Researcher: An arginine on a strand of TonB, from Gammaproteobacteria, sits where both chains of an antibody Fv meet the target.

The target sequence is: MAQRVSPAQEPRVDRAVGRERYLARLLRLIERQKSYPGAARRRNLEGRVEVSFTISCSGAVTDLQVAGGHGMLRKSARRAVQRALPLPAPPSGVKCPTRVRYRMLFELH

The starting Fv is: VH: EVQLVESGGGLVQPGGSLRLSCAASGFTLDIYAMHWVRQATGKGLEWVSGINLFGSTTYPDSVKGRFTISRENAKNSLYLQMNSLRAGDTAVYYCARDSFLFIESLDEMDVWGQGTTVTVSS VL: DIQMTQSPSTLSASVGDRVTITCRASQSVSQFLAWYQQKPGKAPKLLIYKISNLYSGVPSRFSGSGSGTEFTLTISSLQPDDFATYYCKQSLRKETFGQGTKVEIK

Predicted starting complex, target first:
């Protein structure tokens, strides 16, 4: 009989967990809009691009910065964020406005 | 307290199958990348699987096609299904949390479990 | 795949010694180089990420340096707690660890 795995206890929701969950939701929405540039794919061009922006209490994005990696990948990353707008507003318990910074990975296969 | 606990190790014959579990507490694993890393007695560390927060999975050639990583968010648990086991798969298996969400700071395995031992022997 | 090669495999040192461990990658890994410490019977612990950043709680006697394909972990003054095995790891593509460097008491 397989060991029964139950959620030991539902973790207490705290500000740090709530922020991480919100950020993960944002990243999933942006990732859905990511497209691999055809020219980059043909050249086997891969890499990570640093994406940062400020998100307001209403979900508005300001000060979008894209750095690192190849220029083609940066252009794709910027477009992915723009296509993901409007982003959901931070839920209660998540500080806003807040700065979001993450690495967008471009990996073949 | 942030914690990972592996279970499901044991003795299995070559060609057999085994499913490892990793229970997470103190955080929700669905917002992190997660990994399995193994270590044979007296040997170094070998990464054997990863799953990112988007659900994409990766494997080295040594286990690709035989091992499957998965997670069950409702149970806050990570799994490794191991099929077609070989003597070379004998090791302690660790699960590890990758802090991918802390993008500019880490991208590394910051929380590890204690490991569970898998022995493949005829 | 990216091969990571550490040297030396074993290092004997005394408390207070400056210890240097080298890691070489078969191709550039950019900034995606980390160091882990492992003691017998225990899981590894993260020491350094992105070449030179100390993980939380890691003593300042640890430092990392390097770029491209060559990287170094340095312990400026070895302490009793530092006798362990050290691994470098790249995370650019499909995680790979170095073979490890065991630091033993002289």
């Amino acid at each position: 009989m397989a060991q029964r795995v139950s959620p030991a206890q539902e973790p207490r929701v705290d500000r740090a967990v709530g922020r991480e969950r919100y950020l993960a939701r944002l990243l999933r929405l942006i990732e859905r809009q990511k497209s691999y540039p055809g020219a980059a794919r043909r050249r086997n061009l891969e890499g990570r691009v640093e994406v940062s922006f400020t998100i307001s209490c209403s979900g508005a994005v300001t000060d979008l910065q894209v750095a690192g990696g190849h220029g083609m990948l940066r252009k794709s990353a910027r477009r992915a964020v723009q296509r993901a707008l409007p982003l959901p507003a931070p839920p209660s318990g998540v500080k806003c406005p807040t700065r979001v910074r993450y690495r967008m990975l471009f990996e073949l296969h | 307290e942030v914690q990972l606990v592996e279970s499901g190790g044991g003795l299995v014959q070559p060609g057999g199958s085994l499913r490892l579990s990793c229970a997470a507490s103190g955080f929700t694993l669905d917002i992190y990348a997660m990994h399995w890393v193994r270590q044979a007695t007296g040997k170094g560390l070998e990464w054997v699987s990863g799953i990112n927060l988007f659900g994409s999975t990766t494997y080295p050639d040594s286990v690709k096609g035989r091992f499957t990583i998965s997670r069950e968010n409702a149970k806050n648990s990570l799994y490794l299904q191991m099929n077609s086991l070989r003597a070379g798969d004998t090791a302690v298996y660790y699960c590890a949390r990758d802090s991918f969400l802390f993008i500019e700071s880490l991208d590394e395995m910051d929380v590890w479990g204690q490991g569970t031992t898998v022995t493949v022997s005829s | 795949d990216i091969q990571m090669t550490q040297s030396p495999s074993t290092l004997s040192a005394s408390v207070g010694d400056r210890v240097t461990i080298t890691c070489r990658a078969s191709q550039s890994v950019s900034q995606f180089l980390a160091w882990y410490q492992q003691k017998p019977g225990k899981a590894p612990k993260l020491l350094i990420y992105k070449i030179s950043n100390l993980y939380s709680g890691v003593p300042s006697r640890f430092s990392g340096s390097g770029s491209g394909t060559e990287f170094t972990l340095t312990i400026s003054s070895l302490q009793p707690d530092d006798f362990a095995t050290y691994y470098c790891k790249q995370s650019l593509r499909k995680e790979t660890f170095g073979q490890g460097t065991k630091v033993e008491i002289k």

How do they fit together?

Modeller: All structures and binding effects here are computed, with no experimental measurement behind them. H: and L: mark the antibody's heavy and light chains, unprefixed residues are TonB's, and numbering is sequential along each chain. That arginine, R103, forms a salt bridge with H:D107 and lies against L:F32. The heavy chain also covers a helix, from E20 to E31, while the light chain reaches E46 and R48.

Researcher: What happens with H:I31->R and H:F54->E?

Modeller: Predicted binding is weaker, so the starting design remains the current lead. There, H:I31 rests against E20 and A24, and H:F54 against L27, R28 and E31. Charged groups may suit these packing roles poorly, but the variant cannot be placed reliably, so its contacts are unknown.

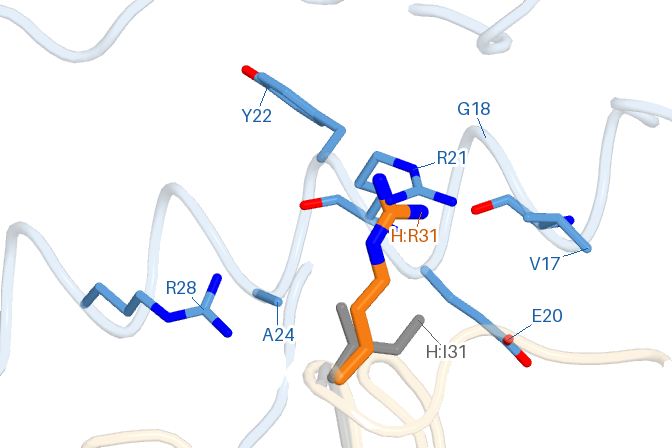
H:I31->R is overlaid on the earlier pose near E20, R21 and A24, with the old side chain gray, the new one orange and target residues blue. The close-ups each come from a single predicted structure, whose polar contacts are dashed; the text counts only contacts that most of the models share.

Researcher: And L:L92->F with L:K94->R, in CDR-L3?

Modeller: Predicted binding is stronger, and this becomes the current lead. L:L92 only grazes R48, whereas L:F92 lies against G47 and G69 and makes a backbone-to-backbone hydrogen bond with R48. L:R94 forms a salt bridge with E107, where the lysine has no steady partner. Glycines leave backbone exposed, which plausibly suits a flat ring, though either change could supply the gain.

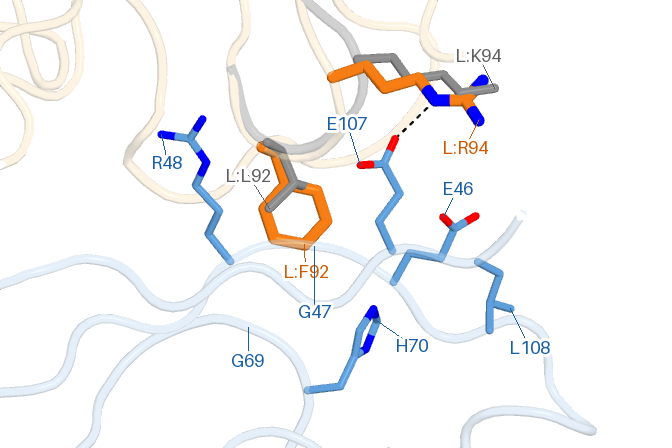
L:L92->F and L:K94->R appear near G47, R48, G69 and E107, with the old binder overlaid on the new pose.

Researcher: What does H:F54->L do in CDR-H2?

Modeller: It is predicted to be neutral and is not kept. Leucine still meets R28 and E31, but both this position and H:F100 lose L27. H:L53 picks up L27, which may compensate.

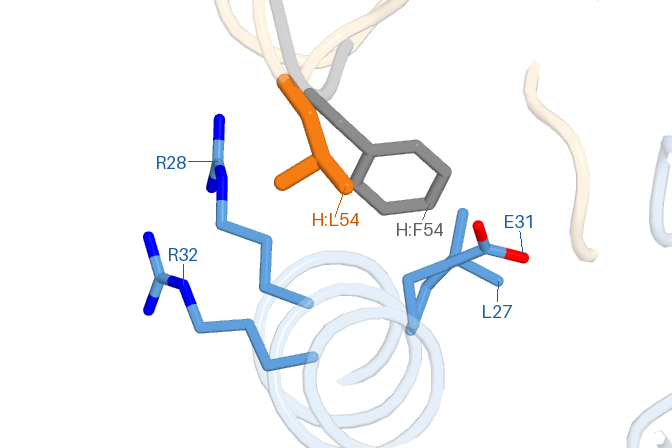
H:F54->L is shown beside L27, R28 and E31.

Researcher: What about H:F54->E alone?

Modeller: Predicted affinity is lower, so phenylalanine stays. Glutamate gains a salt bridge with R28 but gives up L27 and E31. Since leucine is tolerated, the position seems to prefer hydrophobic bulk, and an exposed ion pair may not repay the lost packing.

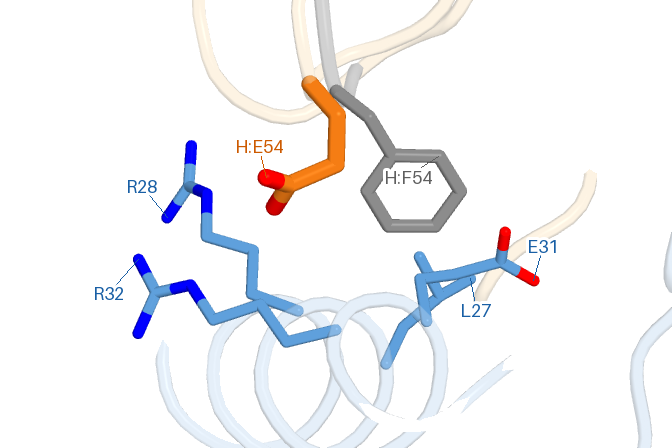
H:F54->E is shown beside L27, R28 and E31.

Researcher: How does H:D107->E with L:F92->S fare?

Modeller: Predicted binding is about the same, and the current lead stands. H:E107 preserves the salt bridge to R103, while L:S92 loses the glycine contacts and the backbone bond. The pose shifts, and H:I103 gains contact with E50 and a backbone hydrogen bond with R101, possibly offsetting those losses.

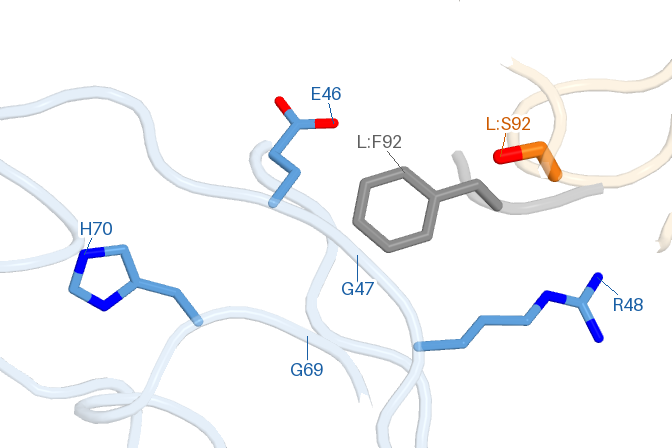
L:F92->S is shown with G47, R48 and G69.

Researcher: Take H:F100->S, H:I103->E, L:S91->Y and L:F92->R together.

Modeller: That is a far poorer predicted binder, and it is dropped. In the current lead, H:F100 contacts L27 and Y102, H:I103 meets R19, and L:S91 and L:F92 bond to R48 through their backbones. Replacing several hydrophobic side chains with polar ones may strip packing from both chains, but there is no dependable pose to confirm it.

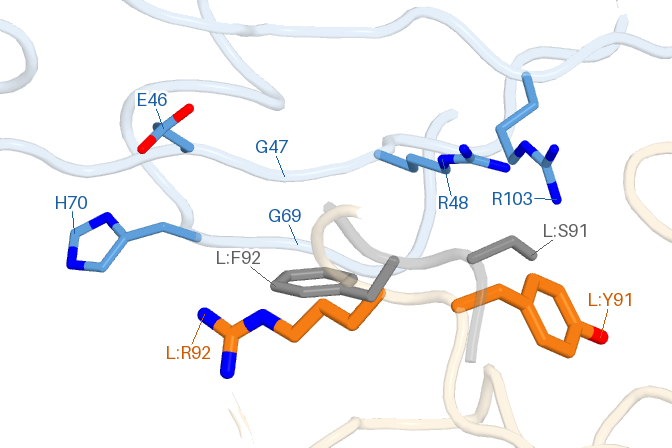
L:F92->R and L:S91->Y are shown near G47, R48, G69 and R103.

Researcher: What comes of H:L53->V, H:L106->I, L:S91->D and L:R94->N?

Modeller: They are predicted to diminish binding sharply, and none is kept. Beforehand, H:L53 touches A24, H:L106 has no stable contact, L:S91 bonds to R48 and L:R94 pairs with E107. Asparagine cannot keep that salt bridge, which is one possible cause, but the variant's placement is too uncertain to say.

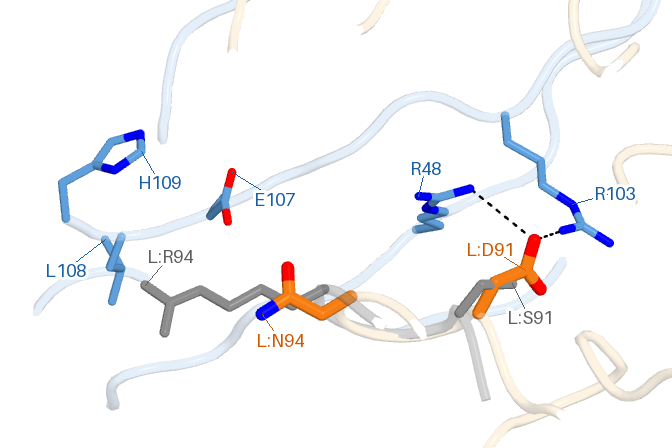
L:S91->D and L:R94->N are shown near R48, R103 and E107.

Researcher: And H:T28->E with L:R94->Y?

Modeller: Predicted binding is much weaker, so the current lead holds. The changes remove the threonine that hydrogen-bonds to R21 and, again, the arginine that pairs with E107. No trustworthy pose emerges. Suspicion falls on losing L:R94, although neither trial isolates it.

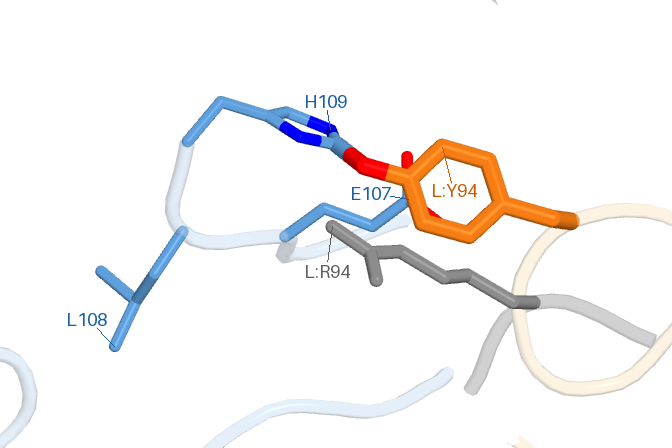
L:R94->Y is shown beside E107, L108 and H109.

Researcher: What does L:S30->Y do in CDR-L1?

Modeller: It is predicted to boost binding greatly and joins the current lead. Serine hardly reaches G68 and G69, whereas tyrosine lies across both and hydrogen-bonds to the target's H70. Elsewhere, L:F32 gains V49 and E50, and H:E108 forms a salt bridge with R103. This single change earns the credit, probably because a broad ring covers a glycine loop well.

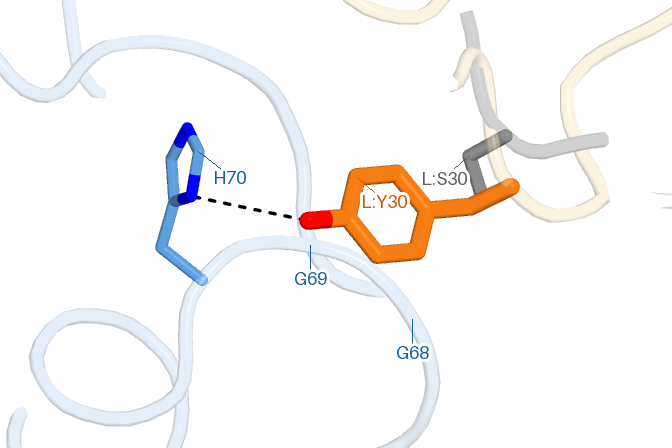
L:S30->Y is shown with the target's G68, G69 and H70.

Researcher: And L:Y30->H at the same position?

Modeller: Predicted affinity is lower, and tyrosine stays. Histidine touches G69 and hydrogen-bonds to its backbone, but loses G68 and H70. The smaller ring apparently covers too little of the loop.

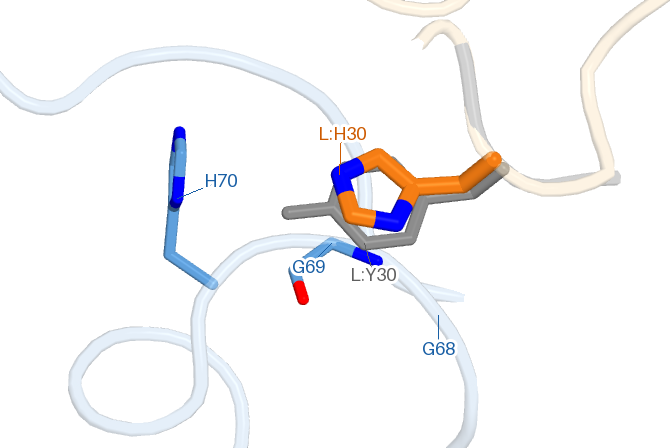
L:Y30->H is shown with the target's G68, G69 and H70.

Researcher: How about H:D30->E, H:S105->P, H:D107->E and L:Y30->W?

Modeller: The set is predicted to be neutral and is not adopted. L:W30 covers G68, G69 and H70, consistent with a preference for a large ring. H:E30 remains marginal at R28, and H:P105 keeps the contact with R101. H:E107 retains its hold on R103 but brings its negative charge near E50.

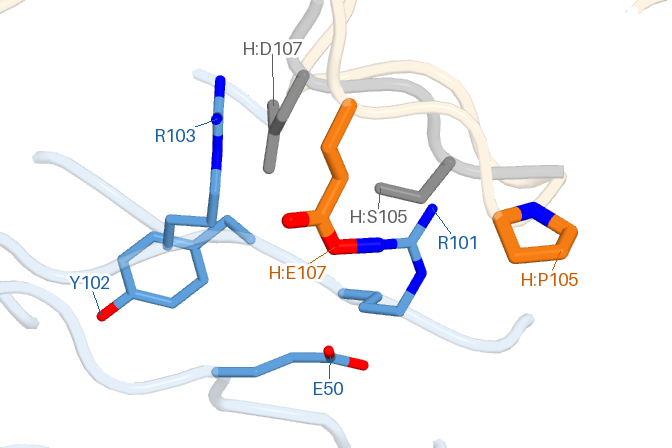
H:D107->E and H:S105->P are shown near E50, R101 and R103.

Researcher: What follows from H:S99->N and H:F100->P in CDR-H3?

Modeller: Predicted affinity is essentially unchanged, as is the current lead. Neither H:S99 nor H:N99 engages the target steadily, and proline gives up the contact H:F100 makes with L27. That contact seems dispensable here.

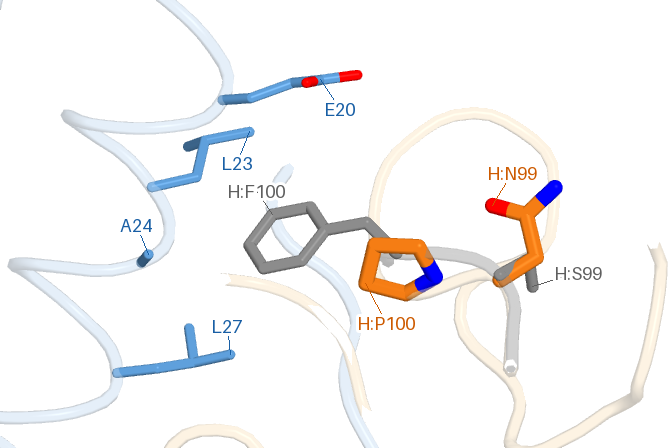
H:F100->P and H:S99->N are shown near L23, A24 and L27.

Researcher: And H:Y32->T with H:F102->L?

Modeller: Predicted binding is comparable, and neither is carried forward. Threonine loses the tyrosine's hydrogen bond to E20, but H:L102 settles against E20, where the phenylalanine only brushes R19. H:L101 also gains A24, so losses and gains may balance.

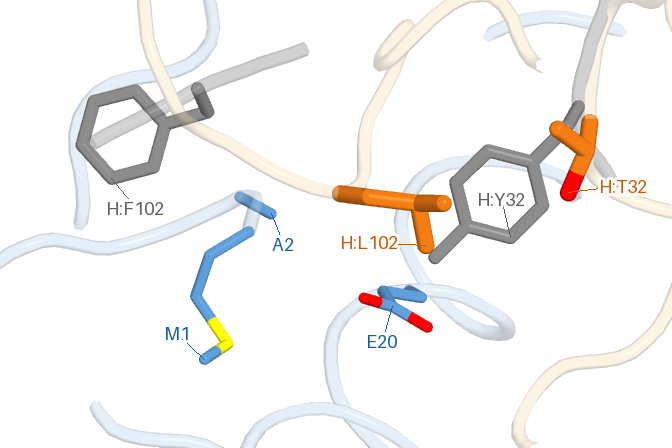
H:F102->L and H:Y32->T appear near E20, with the old binder overlaid on the new pose.

Researcher: What happens with L:Y30->L and L:S91->Y?

Modeller: The pair is predicted to be strongly deleterious and is discarded. L:L30 scarcely reaches G69 and loses G68 and H70. L:Y91 keeps the backbone bond to R48 but lacks serine's hydrogen bond to R103, and the H:E108 salt bridge to R103 also disappears. Both the uncovered loop and the loosened grip on R103 could contribute.

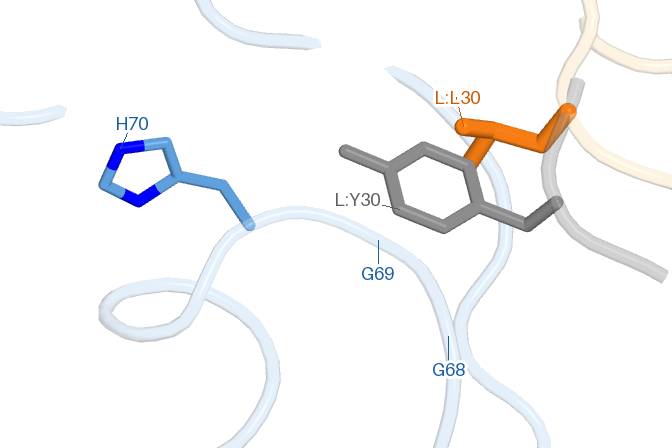
L:Y30->L is shown with the target's G68, G69 and H70.

Researcher: Take H:F102->S, H:I103->R, H:D107->Y and L:R93->L together.

Modeller: This is a better predicted binder and becomes the current lead. H:Y107 trades the salt bridge with R103 for packing along R101, Y102 and R103, plus a hydrogen bond to the R101 backbone. L:L93 keeps E46 and adds G47. H:S102 stays marginal at R19, and H:R103 touches R19 less than isoleucine does. Wider coverage of the strand may be what helps, with H:E108 still answering the charge of R103, but no change is isolated.

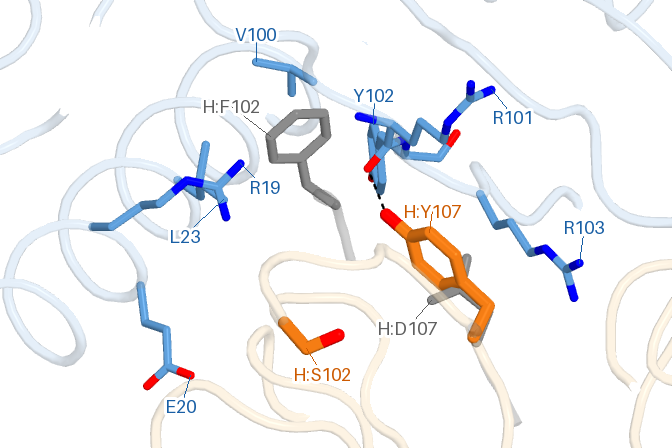
H:D107->Y and H:F102->S are shown near R19, R101, Y102 and R103.

Researcher: What about H:F54->V, H:S105->T, H:Y107->F and L:S91->K?

Modeller: Predicted binding is weaker, so the current lead stays. H:V54 loses L27 and Y102, while H:T105 keeps R101. H:F107 still lies along the strand and gains a backbone bond to R103, but loses the bond to R101. L:K91 replaces a hydrogen bond to R103 with a nearby positive charge. Repulsion and lost contacts are both plausible causes.

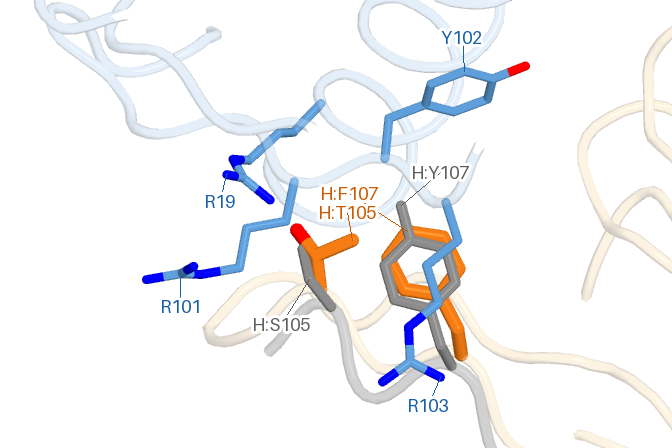
H:Y107->F and H:S105->T are shown near R101, Y102 and R103.

Researcher: How do H:Y32->S and H:E108->T fare?

Modeller: Together they are predicted to be neutral, and they are not kept. H:S32 lets go of E20, and H:T108 loses the salt bridge to R103. H:D98 pairs with R103 instead, suggesting that another acidic residue can fill that role.

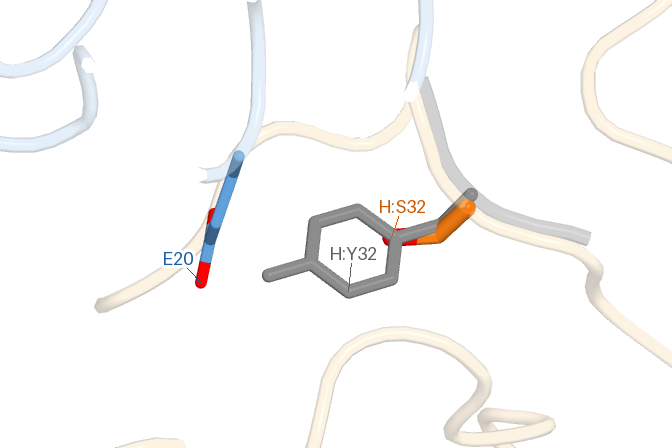
H:Y32->S is shown beside E20.

Researcher: And H:L106->A?

Modeller: Predicted affinity is about level, so leucine stays. Either side chain only skims R103, which probably explains why trimming it matters so little.

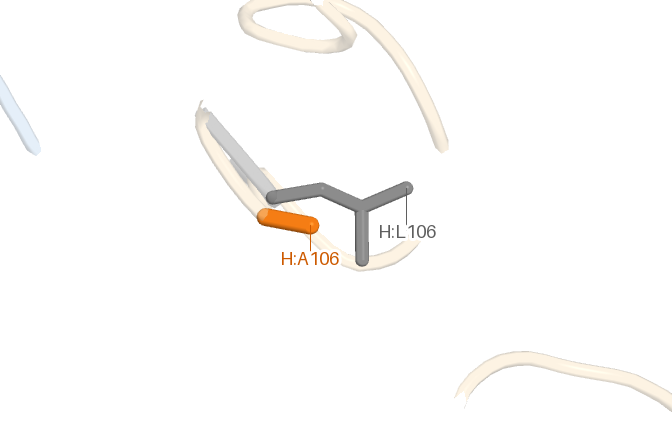
H:L106->A is shown with no target residue close enough to be drawn.

Researcher: Which design is best overall?

Modeller: It is the current lead, a far better predicted binder than the start, with a confidently modelled interface. It carries H:F102->S, H:I103->R, H:D107->Y, L:S30->Y, L:L92->F, L:R93->L and L:K94->R.

Its sequence is: VH: EVQLVESGGGLVQPGGSLRLSCAASGFTLDIYAMHWVRQATGKGLEWVSGINLFGSTTYPDSVKGRFTISRENAKNSLYLQMNSLRAGDTAVYYCARDSFLSRESLYEMDVWGQGTTVTVSS VL: DIQMTQSPSTLSASVGDRVTITCRASQSVYQFLAWYQQKPGKAPKLLIYKISNLYSGVPSRFSGSGSGTEFTLTISSLQPDDFATYYCKQSFLRETFGQGTKVEIK

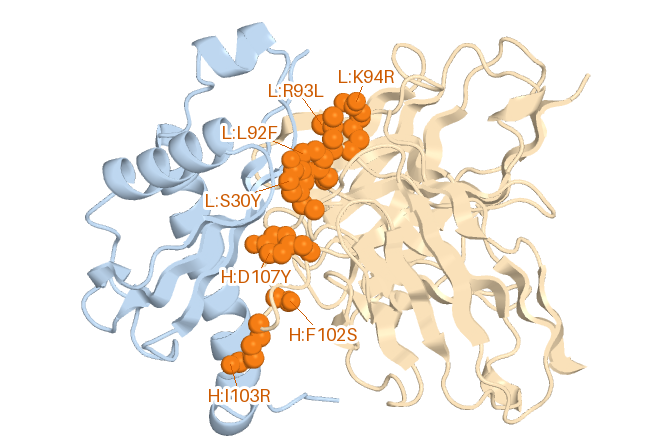
The whole final complex shows the target in pale blue and the binder in pale orange, with side chains that differ from the start as orange spheres.

Researcher: What does this target want from a binder?

Modeller: The predictions most clearly favor a large aromatic at L:30, over G68 and G69. Tyrosine does well, tryptophan appears acceptable, and serine and histidine fall short. Nearby, they favor L:F92 against G47 and G69 together with L:R94 paired to E107, although serine at L:92 is tolerated in a shifted pose.

Around R103, the favored arrangement is H:Y107 along the strand, a small hydrogen-bonding L:S91 and an acidic partner such as H:E108, though that evidence comes from combined changes. On the helix, the predictions favor a sizeable hydrophobic residue at H:54, either phenylalanine or leucine. H:32, H:100, H:102 and H:106 look more forgiving.

The predictions argue against glutamate at H:54, even with its new salt bridge, and against shrinking the ring at L:30. More tentatively, they also argue against replacing L:R94 or putting bulk or charge at L:91, since every combination that does so has weaker predicted binding.